# Mutating a minibinder against PTS system cellobiose-specific IIA component

Target sequence: MNEEIVEQAMTIILHAGNAKATVIEAMNAFVENNDVEMVKNKIDEAGKELGKAHEIQTSLLFDEMQGKDSKVGILMVHAQDHFMNAITIRDLANIMIQMAERKQ

Starting binder: SEEERKRQRRIEYEIMWLILEIVTENLTLEEIKELVEKIEEKLAELPEDNPMIKDIKEFVDAVKAGESSETLRKMAQKLLEMLIASR

Here is the predicted structure of the unmutated complex.
């Protein structure tokens, strides 16, 4: 496997996965501490991490559109799974916090 | 040799993959310890002068000391960022 592609996929997974795990940790802590502002701050942190993954994904997409040879391996497919899951988790967490604020 | 370099690089990426699982999954301490056992087995396949052994030692020690899973995940994140940057 091309080492550059492996490292790019691992970097996408790292940033996307960290974003997801950060939000999940915040929501678990919220169950105990009811701290809405902490969760909002963690969602913002996750957005910054997702931005890093997005930059790499965008670069790879532009390379493909310009005819560069891009073999999509299982590792890059897995990286996309992490990226989409992290976006979904962040969006759901934001909705859940809005619902919690409404009940206060 | 070129074959030995390829063998070590493959093992190094396998170790980095195991560390990545710690970063991306909200694992319990016990689950993290199980992954670190696999990481140690893979480290034993590397020659003693491979720098990854020293780079990972602090993290392995923290896991064995029973640090919280949240602390270990953040340590794994910083470790993996460093390992990727050094490639």
């Amino acid at each position: 496997m091309n080492e550059e592609i492996v490292e790019q996929a691992m970097t996408i997974i790292l940033h996307a996965g960290n974003a997801k795990a950060t939000v999940i940790e915040a929501m678990n802590a919220f169950v105990e501490n009811n701290d809405v502002e902490m969760v909002k701050n963690k969602i913002d942190e996750a957005g910054k991490e997702l931005g890093k993954a997005h930059e790499i994904q965008t670069s790879l997409l532009f390379d493909e559109m310009q005819g560069k040879d891009s073999k999509v391996g299982i590792l890059m497919v897995h990286a996309q799974d992490h990226f989409m899951n992290a976006i979904t988790i962040r969006d759901l967490a934001n909705i859940m916090i809005q619902m919690a604020e409404r009940k206060q | 040799s070129e074959e030995e370099r390829k063998r070590q690089r493959r093992i190094e990426y396998e170790i980095m993959w195991l560390i990545l699982e710690i970063v991306t999954e909200n694992l319990t301490l016990e689950e993290i310890k199980e992954l670190v056992e696999k990481i140690e087995e893979k480290l034993a396949e590397l020659p003693e002068d491979n720098p990854m052994i020293k780079d990972i030692k602090e993290f392995v020690d923290a896991v064995k000391a029973g640090e919280s899973s949240e602390t270990l995940r953040k340590m794994a994140q910083k470790l993996l960022e460093m390992l990727i940057a050094s490639r």

All structures and outcomes here are computed, not measured, and come from assessing the interface of predicted complexes.

## L20H + E70N + Q77F

Binder L20, in helix 1, rests against target M10, I13 and L14. In helix 4, E70 touches the like-charged target E25, and Q77 hydrogen-bonds to target N18. Does L20H + E70N + Q77F favour or disfavour binding?

Prediction: It disfavours binding, so the starting binder remains the current lead. H20 hydrogen-bonds to target H78 but leaves M10 and L14. N70 hydrogen-bonds to target E25, F77 meets target L14 and N18, and binder Y13 loses target E3 and E7. Lost hydrophobic contact at position 20 may outweigh the new bonds, though no mutation is isolated.

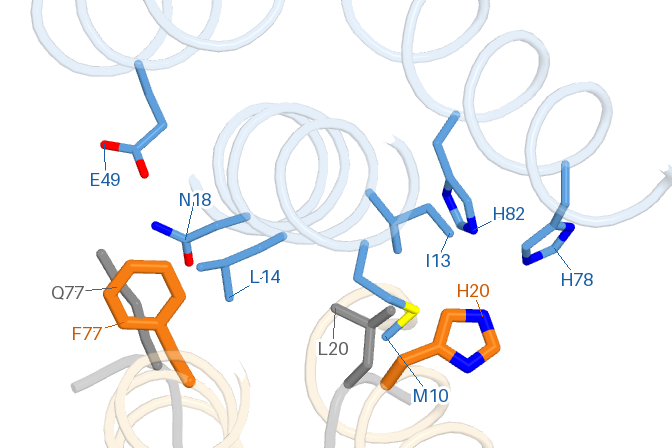
L20H and Q77F near target M10, L14, N18 and H78, with old side chains gray, new ones orange and target residues blue. Dashes in these pictures mark polar contacts in a single prediction; some don't hold up in repeat predictions, and the text doesn't count them.

## I84L + R87M

Binder I84, in helix 4, only grazes target M10, T11 and L14, while the terminal R87 touches target E7. In which direction does I84L + R87M push binding?

Prediction: Upward, and this mutant becomes the current lead. L84 settles against target E7 and T11, and M87 keeps the E7 contact. Binder R5 and R9 gain salt bridges to target E3 and E7 respectively, and Y13 reaches target M10. The pair may seat both helices more snugly.

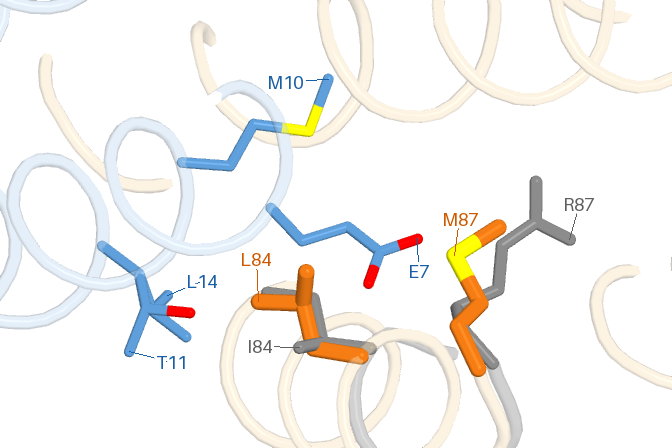
I84L and R87M beside target E7, M10, T11 and L14.

## Y13F + V23A + R73E

In binder helix 1, Y13 lies along target M1, E3, V6, E7 and M10, hydrogen-bonding to E7, and V23 touches target L14 and N18. In helix 4, R73 hydrogen-bonds to target N18, touches A21 and salt-bridges to E25. How would Y13F + V23A + R73E fare against the current lead?

Prediction: Likely far worse. The mutant cannot be placed reliably on the target. Phenylalanine lacks tyrosine's hydroxyl, alanine offers less surface, and glutamate could repel target E25; any of these may contribute.

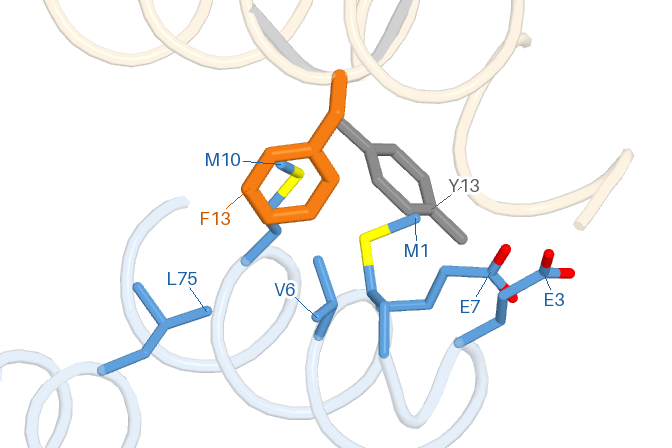
Y13F laid onto the earlier design's pose, near target E3, V6, E7 and M10.

## L20D + V23I + L84E

Binder L20 covers target M10, I13 and L14, V23 meets target L14 and N18, and L84 touches target E7 and T11. Does L20D + V23I + L84E favour or disfavour binding?

Prediction: It strongly disfavours binding, and no trustworthy arrangement emerges. Burying aspartate against hydrophobic residues is probably costly, as is bringing glutamate near target E7.

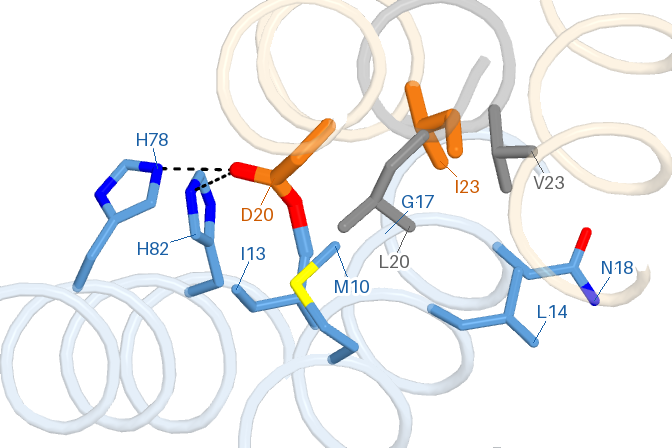
L20D and V23I with target M10, I13, L14 and N18.

## L20V + E25Q + R73G

Binder L20 occupies that same hydrophobic patch, the binder's loop residue E25 pairs with target K20, and R73 engages target N18, A21 and E25. Which way does L20V + E25Q + R73G push binding?

Prediction: Sharply downward, leaving the binder's placement uncertain. Plausibly, valine reaches less far, salt bridges disappear and glycine loosens helix 4, but these effects cannot be separated.

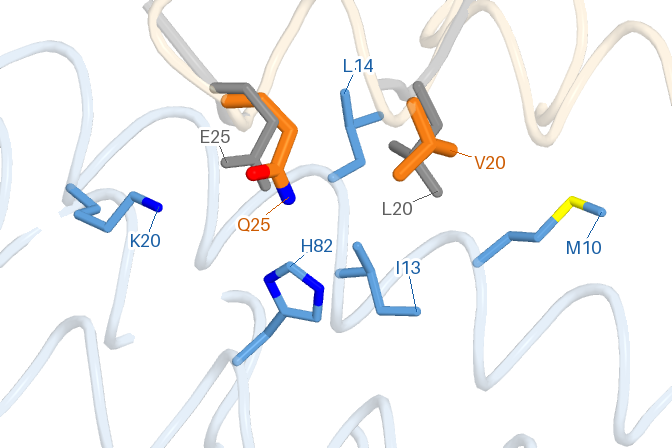
L20V and E25Q laid onto the earlier design's pose, near target M10, I13, L14 and K20.

## E81Q

Binder E81, in helix 4, sits near the similarly negative target E49. Were the binder to carry E81Q, how would it fare?

Prediction: Likely on par with the current lead, which stays. Q81 just brushes target L14, while binder T24 loses target G17 and R73 loses its hydrogen bond to target N18. These losses may offset any relief from repulsion.

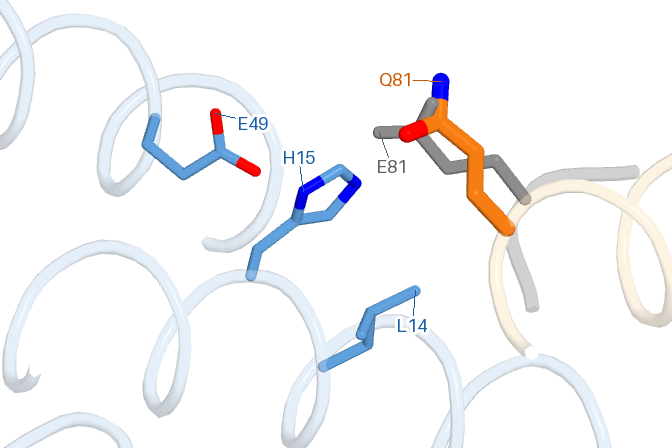
E81Q with target L14, H15 and E49.

## Q77A

Binder Q77 leans on target N18 from helix 4 and hydrogen-bonds to it. Does Q77A favour or disfavour binding?

Prediction: It favours binding and joins the current lead. A77 only skims target L14 and N18. Binder T24 loses target G17 and its backbone hydrogen bond to K20, while binder E81 no longer sits near target E49. The contacts do not clearly explain the gain; perhaps a small, helix-friendly residue lets helix 4 settle better.

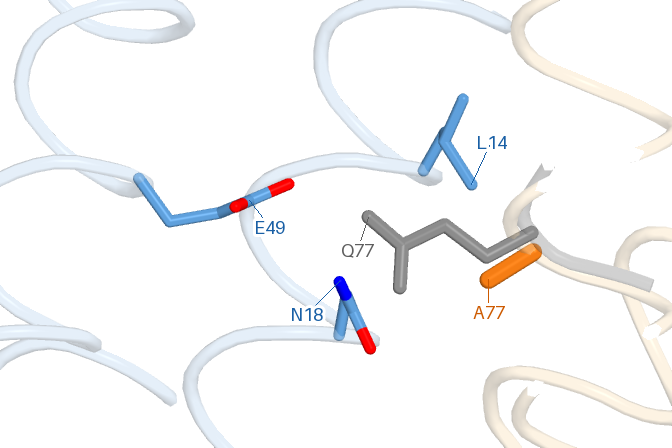
Q77A with target L14, N18 and E49.

## T24S

Binder T24, at the end of helix 1, now touches target H82. In which direction does T24S push binding?

Prediction: Downward. S24 makes a backbone hydrogen bond to target K20 but leaves H82. Binder R9 also loses its salt bridge to target E7, and V23 loses target N18. In this setting, threonine's methyl group may help position the helix.

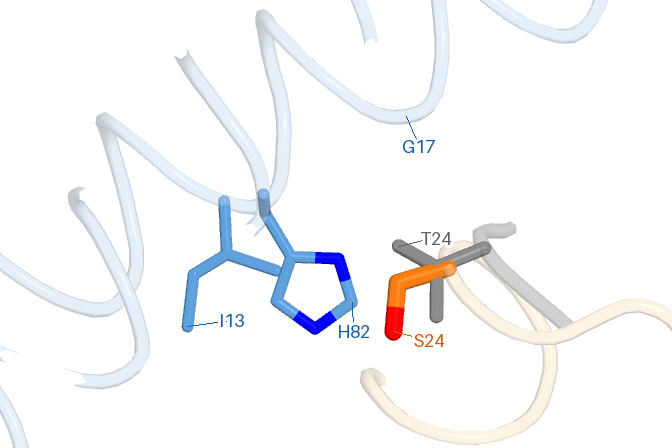
T24S with target I13, G17 and H82.

## R9K + N26P + L80A

Binder R9, in helix 1, forms salt bridges with target E3 and E7. Loop residue N26 has no lasting target contact, and L80, in helix 4, touches target L14. How would R9K + N26P + L80A fare?

Prediction: Likely better than the current lead, which it replaces. K9 touches target E3 without the salt bridges, P26 makes no stable contact, and A80 still meets target L14. Binder T24, R73 and A77 gain packing against target G17, E25 and N18 respectively. Alanine may allow a closer approach, or proline may stiffen the loop, but the credit belongs to the set.

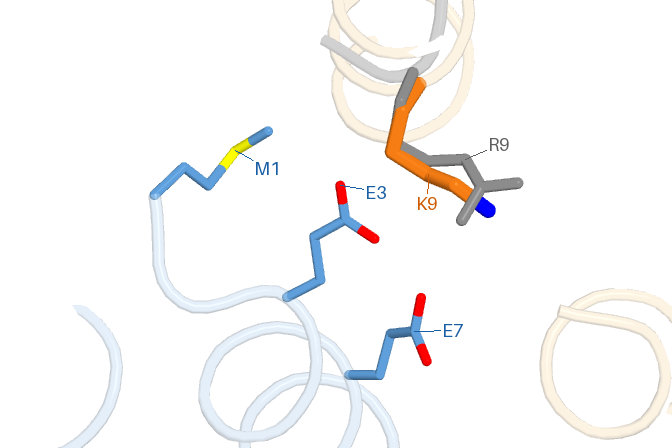
R9K with target M1, E3 and E7.

## R73L + L84F

Binder R73 bonds with target N18 and E25 and touches A21, while L84 now nestles against target M10, T11 and L14. Does R73L + L84F favour or disfavour binding?

Prediction: It disfavours binding heavily, with no dependable model of the complex. Leucine cannot make arginine's polar bonds, and phenylalanine may be too bulky for its site.

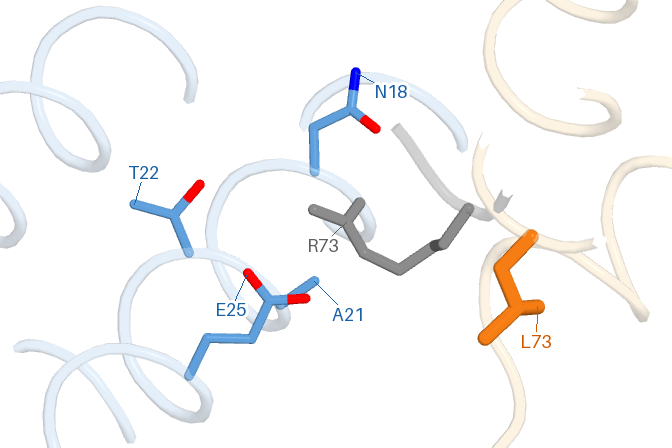
R73L with target N18, A21, T22 and E25.

## T24S, alongside K9, P26 and A80

In the current lead, binder T24 touches both target G17 and H82. Which way does T24S push binding here?

Prediction: Nowhere much, and T24 stays. S24 keeps target G17 but loses H82; binder A77 loses target N18, and E81 loses a salt bridge to target K52. The same mutation was predicted to hurt earlier, so the methyl group's value seems to depend on its surroundings, in a way the contacts leave unexplained.

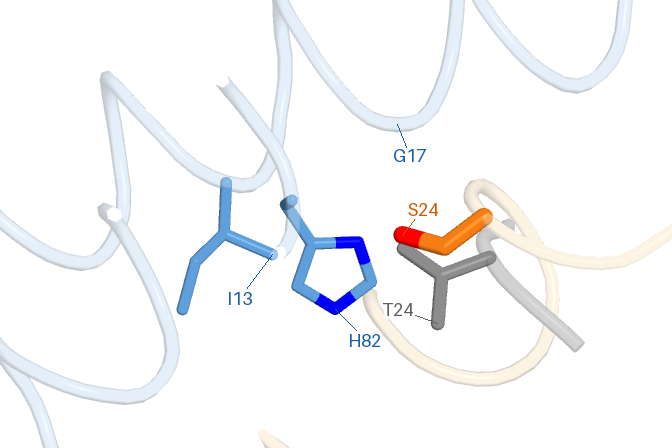
T24S beside target I13, G17 and H82.

## K42H + K74H

Binder K42, in helix 2, has no consistent target partner, and K74, in helix 4, grazes target E25. Were the binder to carry K42H + K74H, how would it fare?

Prediction: Likely on par, so neither mutation is kept. H42 remains unengaged and H74 hydrogen-bonds to target E25. Binder W17 trades target H78 for M10, while R73 and A77 lose packing against target E25 and N18 respectively. Gains and losses may cancel.

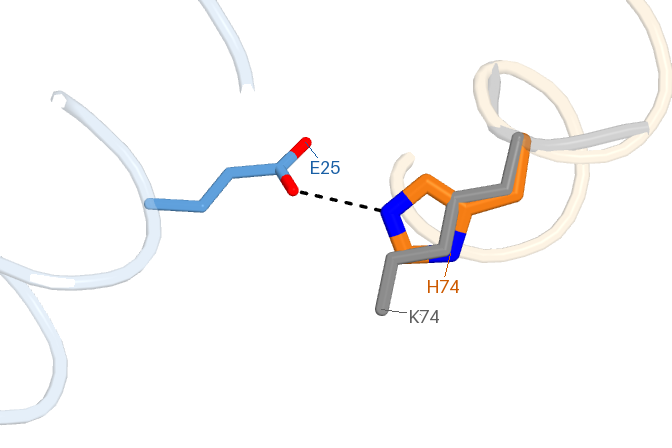
K74H with target E25.

## I56V

Binder I56, in helix 3, makes no lasting contact with the target. Does I56V favour or disfavour binding?

Prediction: It does neither, and is not carried forward. V56 is equally uninvolved, so this small trim probably leaves the interface undisturbed.

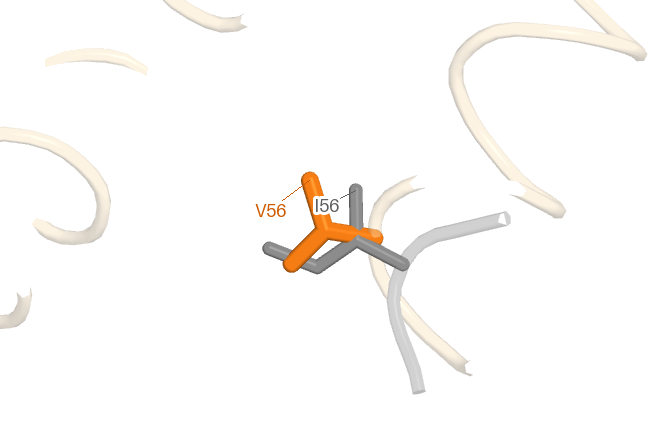
I56V, with no target residue close enough to draw.

## Y13W + E25D + R73M

Binder Y13 spans target M1, E3, V6, E7 and M10, binder E25 brushes target H82, and R73 holds target N18, A21 and E25. In which direction does Y13W + E25D + R73M push binding?

Prediction: Steeply downward. W13 loses target M10 and E7, hydrogen bond included, D25 still brushes target H82, and M73 merely skims target A21. Binder K74 gains a salt bridge to target E25, apparently too little to replace what positions 13 and 73 give up.

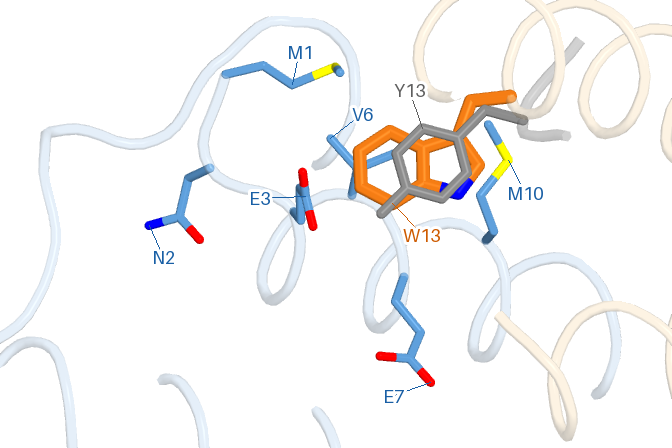
Y13W with target M1, E3, V6, E7 and M10.

## E34G

Binder E34, in helix 2, has no regular partner on the target. How would E34G fare against the current lead?

Prediction: Likely about the same, so E34 stays. G34 finds no partner either, and any loosening of this helix seems not to reach the interface.

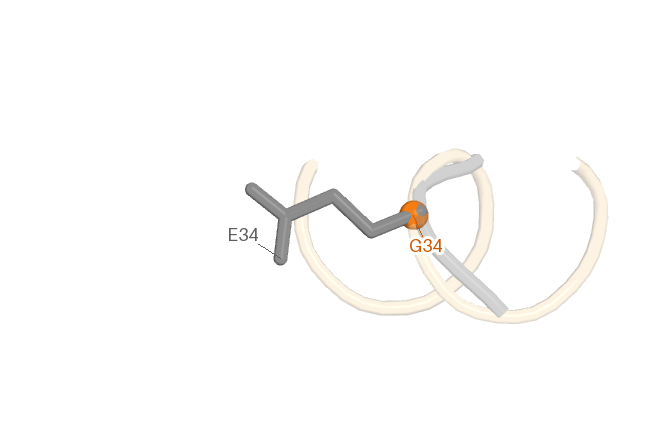
E34G, with no target residue near enough to show.

## L20H + L84A

Binder L20 and L84 both touch target M10 and L14, with L20 also reaching target I13 and L84 target T11. Does L20H + L84A favour or disfavour binding?

Prediction: It greatly disfavours binding, and no convincing placement is found. A more polar residue at 20 and a shorter one at 84 probably leave the hydrophobic patch poorly covered.

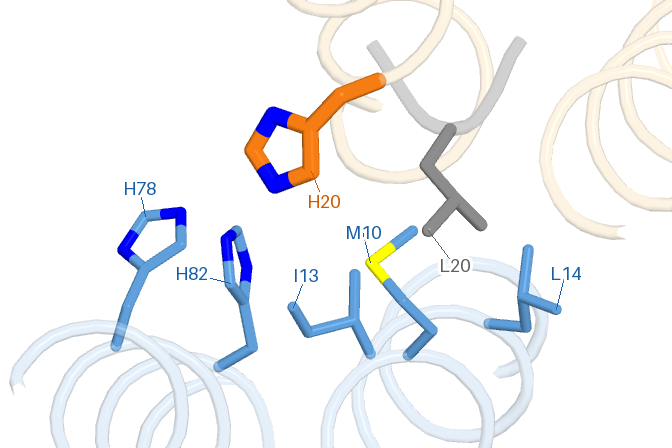
L20H with target M10, I13, L14, H78 and H82.

## The best design and what the target wants

The best design carries R9K + N26P + Q77A + L80A + I84L + R87M. It is predicted to bind far better than the start, with a confidently modelled interface.

Final binder: SEEERKRQKRIEYEIMWLILEIVTEPLTLEEIKELVEKIEEKLAELPEDNPMIKDIKEFVDAVKAGESSETLRKMAAKLAEMLLASM

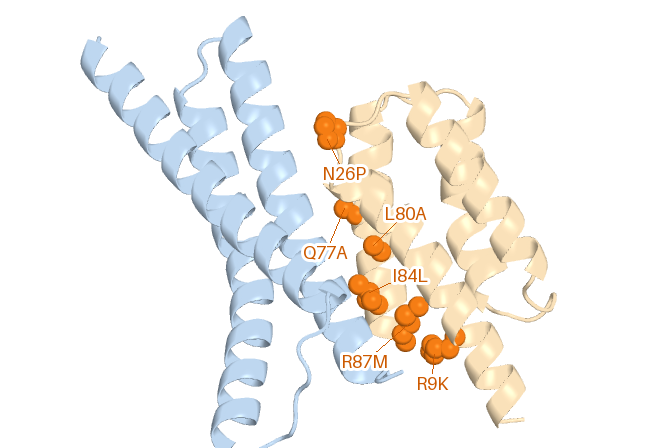
The whole final complex, with the target pale blue, the binder pale orange and side chains that differ from the start as orange spheres.

The predictions favour an interface carried by binder helices 1 and 4. Hydrophobic M16, W17, L20 and L84 cover the target surface around M10, I13 and L14. On one side, binder Y13 supplies an aromatic ring and a hydrogen bond to target E7. On the other, binder R73 supplies a long, positive side chain for target N18 and E25. Every mutant replacing Y13, L20 or R73 is predicted to do worse, although each also carries other mutations.

The predictions also favour a small side chain at binder position 77, where alanine helps by itself. Alanine at 80 is favoured together with K9 and P26, and leucine at 84 together with M87. Threonine is safer than serine at 24, while the mutations tried in helices 2 and 3 make little difference.

They argue against polar or charged residues over the hydrophobic patch and against removing the positive charge at binder position 73. More tentatively, they discourage exchanging L84 for something much larger or smaller.